# Designing a minibinder against a DUF2642 domain-containing protein

The binder covers a patch of strands, a short helical stretch and neighboring loops on a DUF2642 domain-containing protein from Paenibacillaceae. This surface mixes aromatic and aliphatic side chains with polar and charged ones.

Target sequence: MKTMRSYINQYVELSVSGRKDCVRGLFIDIGSDIMVLHDGERFLYLPLLHLQQMSLSVKQEAGVEFSGISWEPSQDLSYRKVLMNAKGMFTELYITGNQSIHGYVTSIMNDFFVFQSPVFHSVLIAMRHLKYLIPYSPNATPYAMNPTSFPVSTPTMALARTIDQQLKKLEGEFVVLNLGENPGKIGLLKTADTPIIEVITSGGASMFMHIDHVKTVHRP

Starting minibinder, 66 residues: REIPIFVRHALFLMRRNPDSPDGFEQLFDLVKAFIEFDEDDDDLKELLSLAKSSKTAREFLERLDR

Structure prediction before any mutation:
């Protein structure tokens, strides 16, 4: 019986939803809801939710034989476990818009986590919208910043267990959704009732969106 | 036995090509970084000790696999 696990140690190409470019690399590992590639320079941790397809890459190189006894199945590898392990590291996250954000994970809730960014400050990130995570080398920092210059994580708000409840707590606050990708995503969060939220934009007009399309939330 | 996931995957790469440049040093630096984050991790301290006492990645891997 062939499974995706049988392709470990082979070069693969992935189509990931929302991207036109293939993601290519050596297939390192797969868990219950996440897979791992290495692209020759960095590890990529990709939640399986966004995997459109995988196939063998035409680019292959000879590998060395492994001691099969040394490599147990990754029965404890999961997206949540990766996030928990990431709390000790700088990481790069790709969510949307062909841009990454850089910083570190501080809190992990039921369906969202908090990420500290020198650009966006404390960002709430819906777990379902992360396309992949890239750990930094211990010798490198985002933007070549001194590690002591990064914002120290302190709770800036009481955290609910789910993002819909967290958005409800932010009613009446000025927010930036989805990294401010357009002017409709910036403004006063007037209502956060499920399934539709309402933001009052700069011109005083309402913008409505389905809560499932909220990828990130931060305050200026 | 419960080493961080990132260390496990770095080990996978090193086993695949133990003679690659910088692979052993990168593993060493990664383990050290996690010890600084969680100073009570005895498994990581044992791993670091084994790495420090090994001259090559091949020697380290042979001793780790015993």
């Amino acid at each position: 019986m062939k499974t995706m696990r049988s392709y470990i140690n082979q070069y693969v190409e992935l189509s990931v939803s929302g991207r036109k470019d293939c993601v290519r690399g050596l297939f390192i590992d797969i868990g219950s809801d996440i897979m791992v590639l290495h692209d020759g320079e960095r590890f990529l941790y990709l939640p399986l939710l966004h995997l459109q397809q995988m196939s063998l890459s035409v680019k292959q190189e000879a590998g060395v034989e492994f001691s099969g006894i040394s490599w147990e199945p990754s029965q404890d590898l999961s997206y949540r476990k990766v996030l928990m392990n990431a709390k000790g590291m700088f990481t790069e996250l790709y969510i949307t818009g062909n841009q990454s954000i850089h910083g570190y994970v501080t809190s992990i809730m039921n369906d969202f986590f908090v990420f500290q960014s020198p650009v966006f400050h404390s960002v709430l990130i819906a777990m379902r919208h992360l396309k992949y995570l890239i750990p930094y080398s211990p010798n490198a920092t985002p933007y070549a910043m001194n590690p002591t210059s990064f914002p120290v994580s302190t709770p800036t708000m009481a955290l609910a267990r789910t993002i819909d409840q967290q958005l409800k707590k932010l009613e009446g606050e000025f927010v930036v959704l989805n990294l401010g990708e357009n002017p409709g995503k910036i403004g006063l969060l007037k209502t956060a009732d499920t399934p539709i939220i309402e933001v009052i934009t700069s011109g005083g007009a309402s913008m409505f969106m389905h809560i499932d399309h909220v990828k990130t939330v931060h305050r200026p | 036995r419960e080493i961080p996931i990132f260390v496990r995957h770095a080990l996978f790469l090193m086993r695949r090509n133990p003679d690659s440049p910088d692979g052993f040093e990168q593993l060493f630096d990664l383990v050290k970084a996690f010890i600084e984050f969680d100073e009570d991790d005895d498994d990581l301290k044992e791993l670091l000790s084994l790495a420090k006492s090994s001259k090559t990645a091949r020697e380290f891997l042979e001793r780790l696999d015993r």

The binder meets the target mainly through its first two helices. Each variant makes its swaps on the best design so far and is compared with it. All structures and outcomes here are computed, and none is measured.

## L13Q/F37L/D65T

What do swaps in three separate helices do? The variant underperforms in silico. Gln13 keeps leucine's contacts with the target's His38 and Phe43, but Leu37 trades target Lys87 and Gly88 for Met89, and Thr65 loses a hydrogen bond to target Ser70. Binder Phe12 and Arg16 also leave target Phe66, so the cost may be spread out.

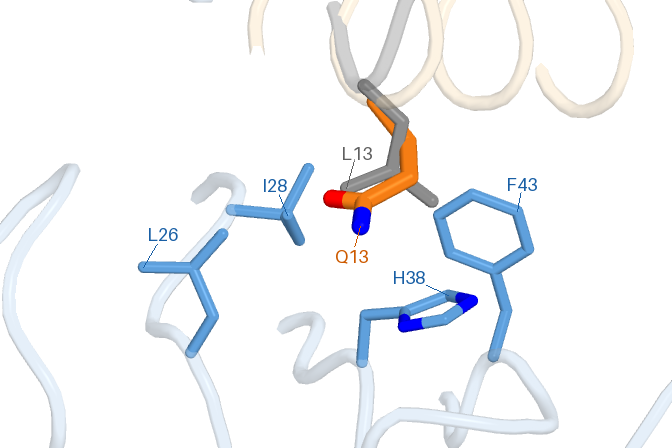
L13Q near target His38 and Phe43, with the old side chain gray, the new one orange and target residues blue. Each close-up shows one of several predicted models, with close polar atoms joined by dashes; the text goes by what most predictions agree on, which may be fewer bonds.

## I5L/R15M/R16D

Can helix 1 exchange an isoleucine and both of these arginines? The calculation strongly disfavors it and finds no reliable placement for the binder. Ile5 previously lay against target Leu77, Lys81, Val82 and Asn85, and Arg15 against Phe66 and Trp71. Arg16 paired with target Glu61, which an aspartate might repel.

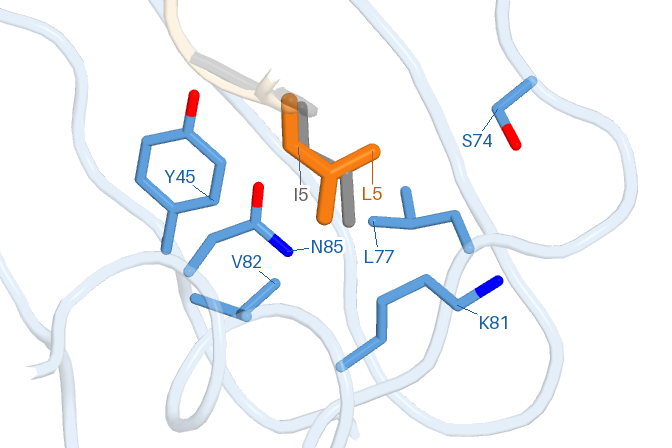
I5L beside target Leu77, Lys81, Val82 and Asn85.

## R15H/N17Q/L30V

How do these milder swaps fare? The modelled interface deteriorates. His15 keeps target Phe66 and exchanges Trp71 for Ile69, while Gln17, in a loop, makes no lasting contact. The shorter Val30 only grazes target Pro138, suggesting that leucine's reach is useful.

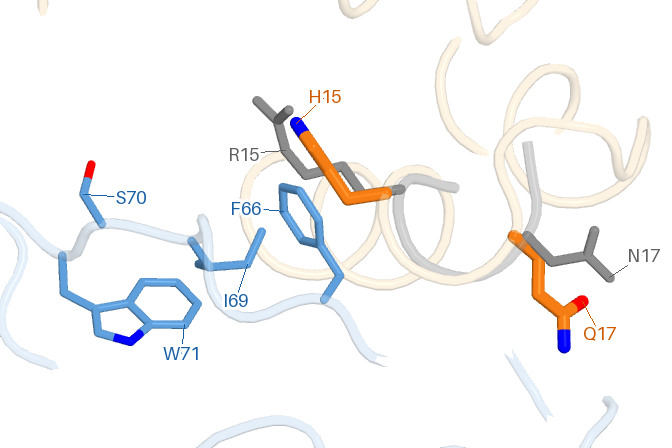
R15H and N17Q with target Phe66, Ile69 and Trp71.

## F6N/L13Q

What if two hydrophobic side chains in helix 1 become amides? The variant underperforms badly in silico, with no dependable binding position. Phe6 had nestled among target Tyr45, Val82, Asn85, Ala86, Met89 and Pro135, a largely nonpolar site ill suited to asparagine. The earlier L13Q variant still docked, which casts suspicion on F6N.

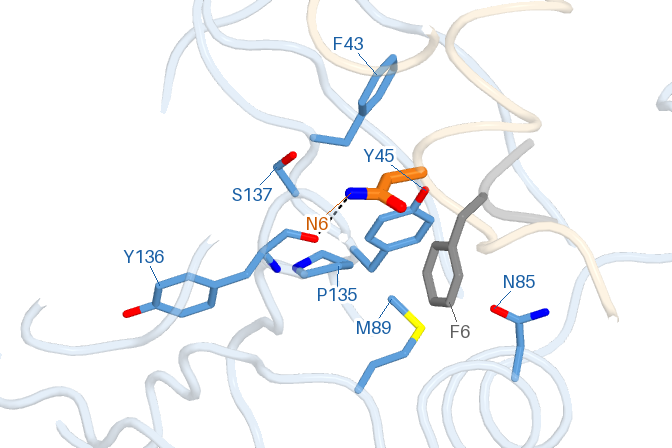
F6N near target Tyr45, Asn85, Met89 and Pro135.

## Q26E/A33K

What comes of adding two charges to helix 2? The modelled interface improves, and this becomes the best design so far. Glu26 hydrogen-bonds to target Ser137, where glutamine had no stable partner, while Lys33, like alanine, just brushes Pro138. The new bond may outweigh small packing losses elsewhere, though neither swap is tested alone.

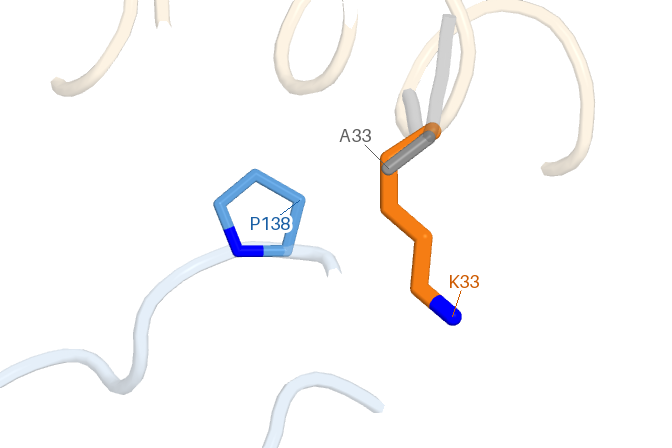
A33K beside target Pro138.

## E26A/L30H

And with alanine and histidine on that same helix? The variant is heavily disfavored by the calculation. Ala26 cannot hydrogen-bond to target Ser137. His30 still touches target Pro138, but its polar ring may suit proline less well than leucine does.

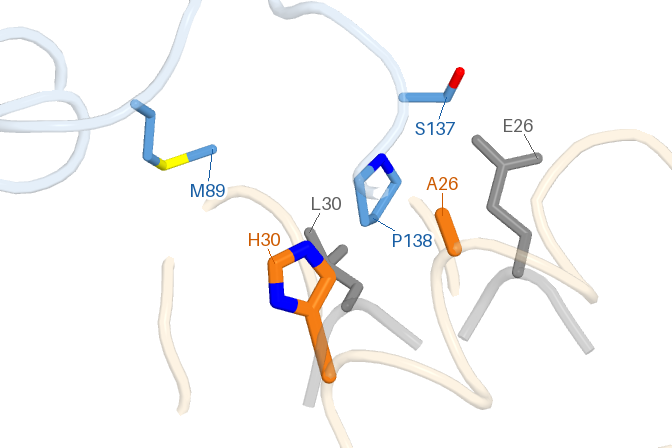
L30H and E26A near target Ser137 and Pro138.

## F6H/L13Y/D29E

Does the interface accept two polar rings and a longer acid? The variant falls far behind in silico, and its placement is uncertain. Histidine may be too polar for Phe6's site, and tyrosine could crowd target His38 and Phe43. The binder's Asp29, which hydrogen-bonded to target Asn139, changes too, so the cause stays open.

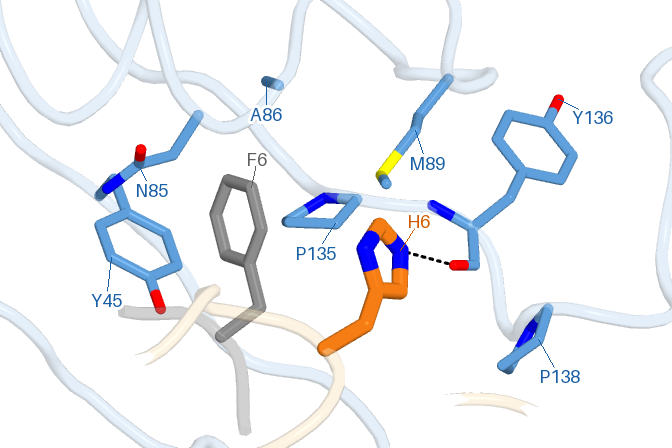
F6H among target Tyr45, Ala86, Met89 and Pro135.

## I5Y/R15T/L30I

How does a tyrosine early in helix 1 fare alongside two branched residues? The modelled interface deteriorates sharply. Yet Tyr5 keeps most of isoleucine's contacts and adds hydrogen bonds to target Asp76 and the Leu77 backbone. Thr15 touches the target only lightly, as arginine now does, and Ile30 retains Pro138. These contacts do not explain the drop.

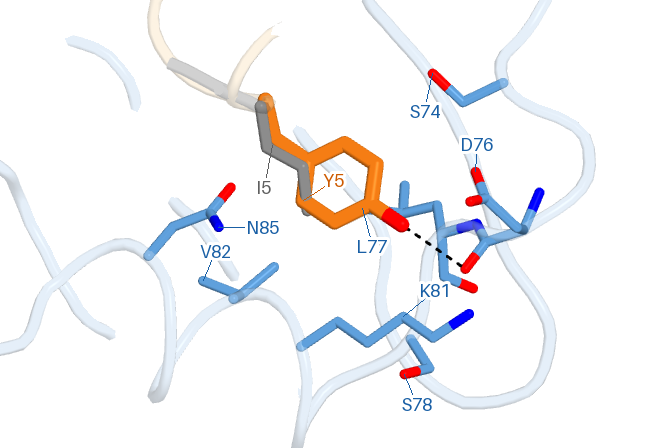
I5Y near target Asp76, Leu77, Lys81 and Val82.

## F12M/R16Y/D29Y

What follows from removing one ring and adding two? The calculation disfavors this by a wide margin. Met12 loses target Ile8, Asn9 and Trp71. Tyr16 gains packing but gives up arginine's hydrogen bond to target Asn9, and Tyr29 loses the bond to Asn139. The added bulk apparently fails to make up for these losses.

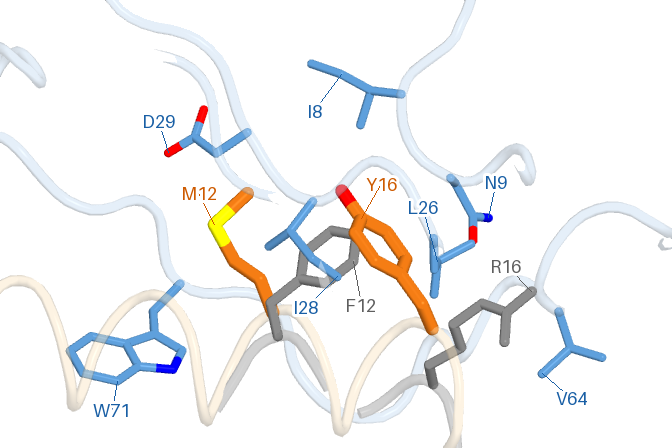
R16Y and F12M with target Ile8, Asn9, Leu26, Ile28 and Trp71.

## I5V/R8Q/F12R

What if helix 1 moves an arginine along one turn and shortens position 5? The calculation rates the variant about level, so it is not carried forward. Val5 preserves isoleucine's contacts. Arg12 forms a salt bridge with target Asp29 and hydrogen-bonds to the backbone of Ile28 and Glu72. Gln8 loses the bond to target Ser74, perhaps offsetting that gain.

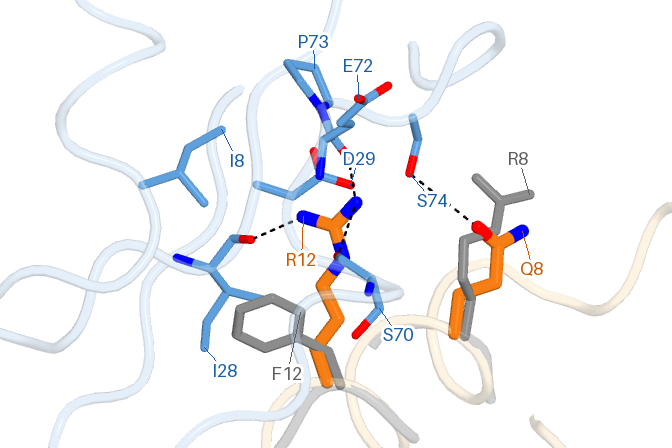
F12R and R8Q near target Ile28, Asp29, Glu72 and Ser74.

## R15I/D29Y/F37W

How do an isoleucine and two large aromatics perform? The variant underperforms severely in silico. Ile15 gains packing against target Phe66, Ile69 and Trp71, but Trp37 loses Met89 and Tyr29 again lacks the bond to Asn139. Both D29Y variants suggest that this bond is worth keeping, though neither isolates it.

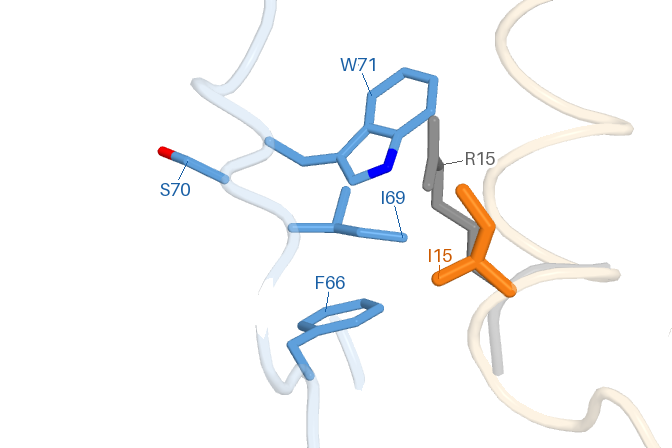
R15I beside target Phe66, Ile69 and Trp71.

## H9Y/F12W

Is there room for larger rings midway along helix 1? The modelled interface deteriorates greatly. Tyr9 keeps histidine's neighbors and its hydrogen bond to target Asp29, but loses the one to Tyr45. Trp12 retains only target Ile28, and binder Phe6 loses Val82 and Asn85, hinting that the bulk shifts the helix.

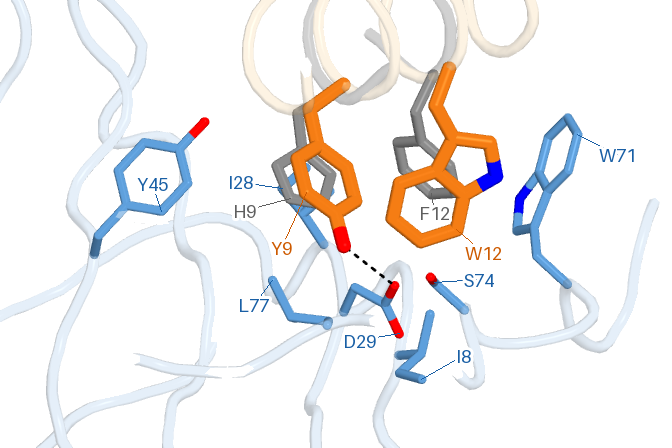
H9Y and F12W near target Ile28, Asp29, Tyr45 and Trp71.

## I5V/F12R/F37K

What happens when I5V and F12R return with a lysine in helix 2? This variant outperforms the best design so far in silico and replaces it. Arg12 repeats its salt bridge and backbone bonds while lying against target Ile28 and Trp71. Val5 loses target Lys81, which pairs with binder Glu2, and Lys37 keeps Met89. The difference from the earlier I5V/F12R variant could come from retaining Arg8, adding Lys37, or both.

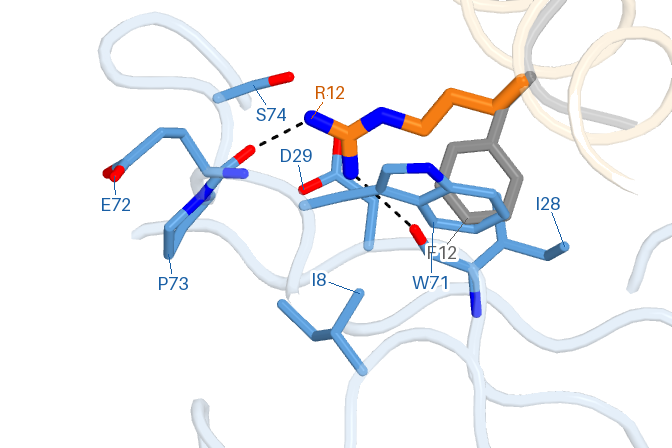
F12R with target Ile28, Asp29, Trp71 and Glu72.

## V5F/E39P/D41S

What about a ring at position 5 and two fewer acids in a loop? The calculation favors the variant, and all three swaps are carried forward. Phe5 lies against target Asp76, Leu77 and Lys81, leaving Val82 but keeping the backbone hydrogen bond to Asn85. Binder Phe34 gains target Asn85, while the Glu2 salt bridge disappears. Pro39 and Ser41 make no persistent target contact, but could help through loop shape or charge.

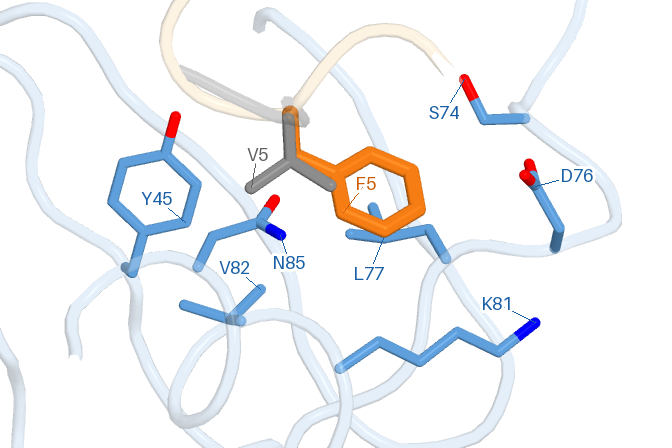
V5F near target Asp76, Leu77, Lys81 and Asn85.

## F6L/K33M/F34M

Can aliphatic side chains stand in for two phenylalanines and a lysine? The variant underperforms by a long way in silico and cannot be placed with confidence. Leucine may underfill the site between target Tyr45 and Pro135. Lys33 and Phe34 both rested on target Met89, so their replacement may also contribute.

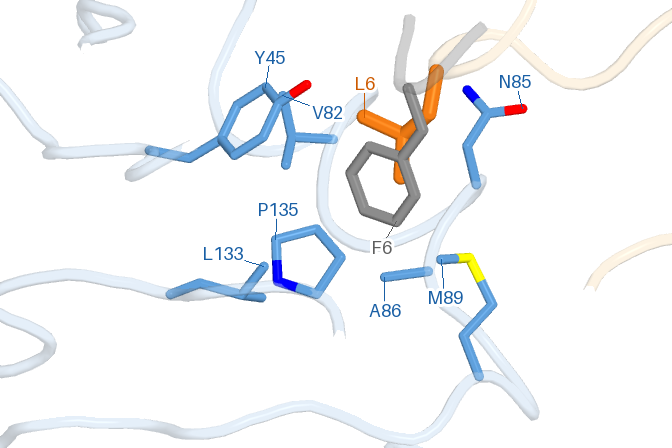
F6L among target Tyr45, Val82, Ala86 and Pro135.

## H9L/F34W

How do a leucine in helix 1 and a tryptophan in helix 2 fare? They are strongly disfavored by the calculation, which yields no trustworthy arrangement. Leucine cannot supply His9's hydrogen bonds to target Asp29 and Tyr45, and tryptophan may be too large beside Asn85 and Met89.

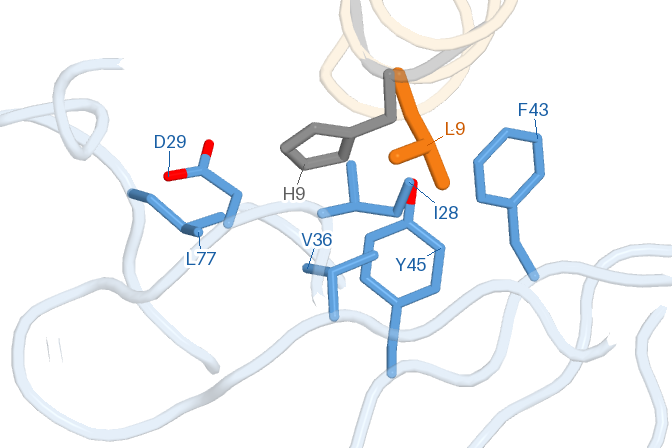
H9L, with the variant laid onto the earlier design's pose, near target Ile28, Asp29, Phe43 and Tyr45.

## What this target wants from a binder

The best design overall carries I5F/F12R/Q26E/A33K/F37K/E39P/D41S. It far outperforms the starting design in silico, and its interface is predicted with confidence.

Final sequence: REIPFFVRHALRLMRRNPDSPDGFEELFDLVKKFIEKDPDSDDLKELLSLAKSSKTAREFLERLDR

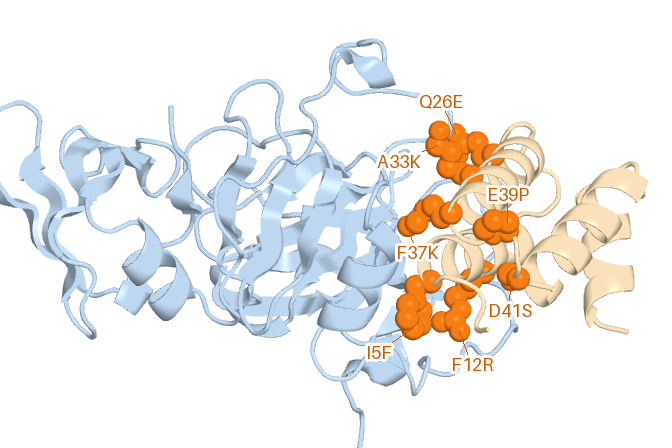
The whole final complex, with the target pale blue, the binder pale orange and side chains that differ from the start as orange spheres.

On helix 1, the predictions favor Phe6 in the nonpolar site by target Tyr45 and Pro135, and His9 hydrogen-bonded to target Asp29 and Tyr45. Every variant that replaces either fares much worse, though always with other swaps present. Around them, the favored design has a nonpolar ring at position 5, Leu13 against target Phe43, and arginines at 8, 12 and 16 that reach target Asp76, Asp29 and Asn9, respectively.

On helix 2, the predictions favor Asp29 bonded to target Asn139, Leu30 against Pro138, and Lys33, Phe34 and Lys37 around Met89, with Lys37 also bonding to the backbone of target Asn85 and Lys87. Glu26 stays, although its bond to target Ser137 is not seen in the final model.

The predictions argue against smaller or more polar residues at position 6, larger rings at 9 and 12, and trading the hydrogen bonds of Arg16 or the binder's Asp29 for bulk. Extra contacts alone do not guarantee a better computed interface.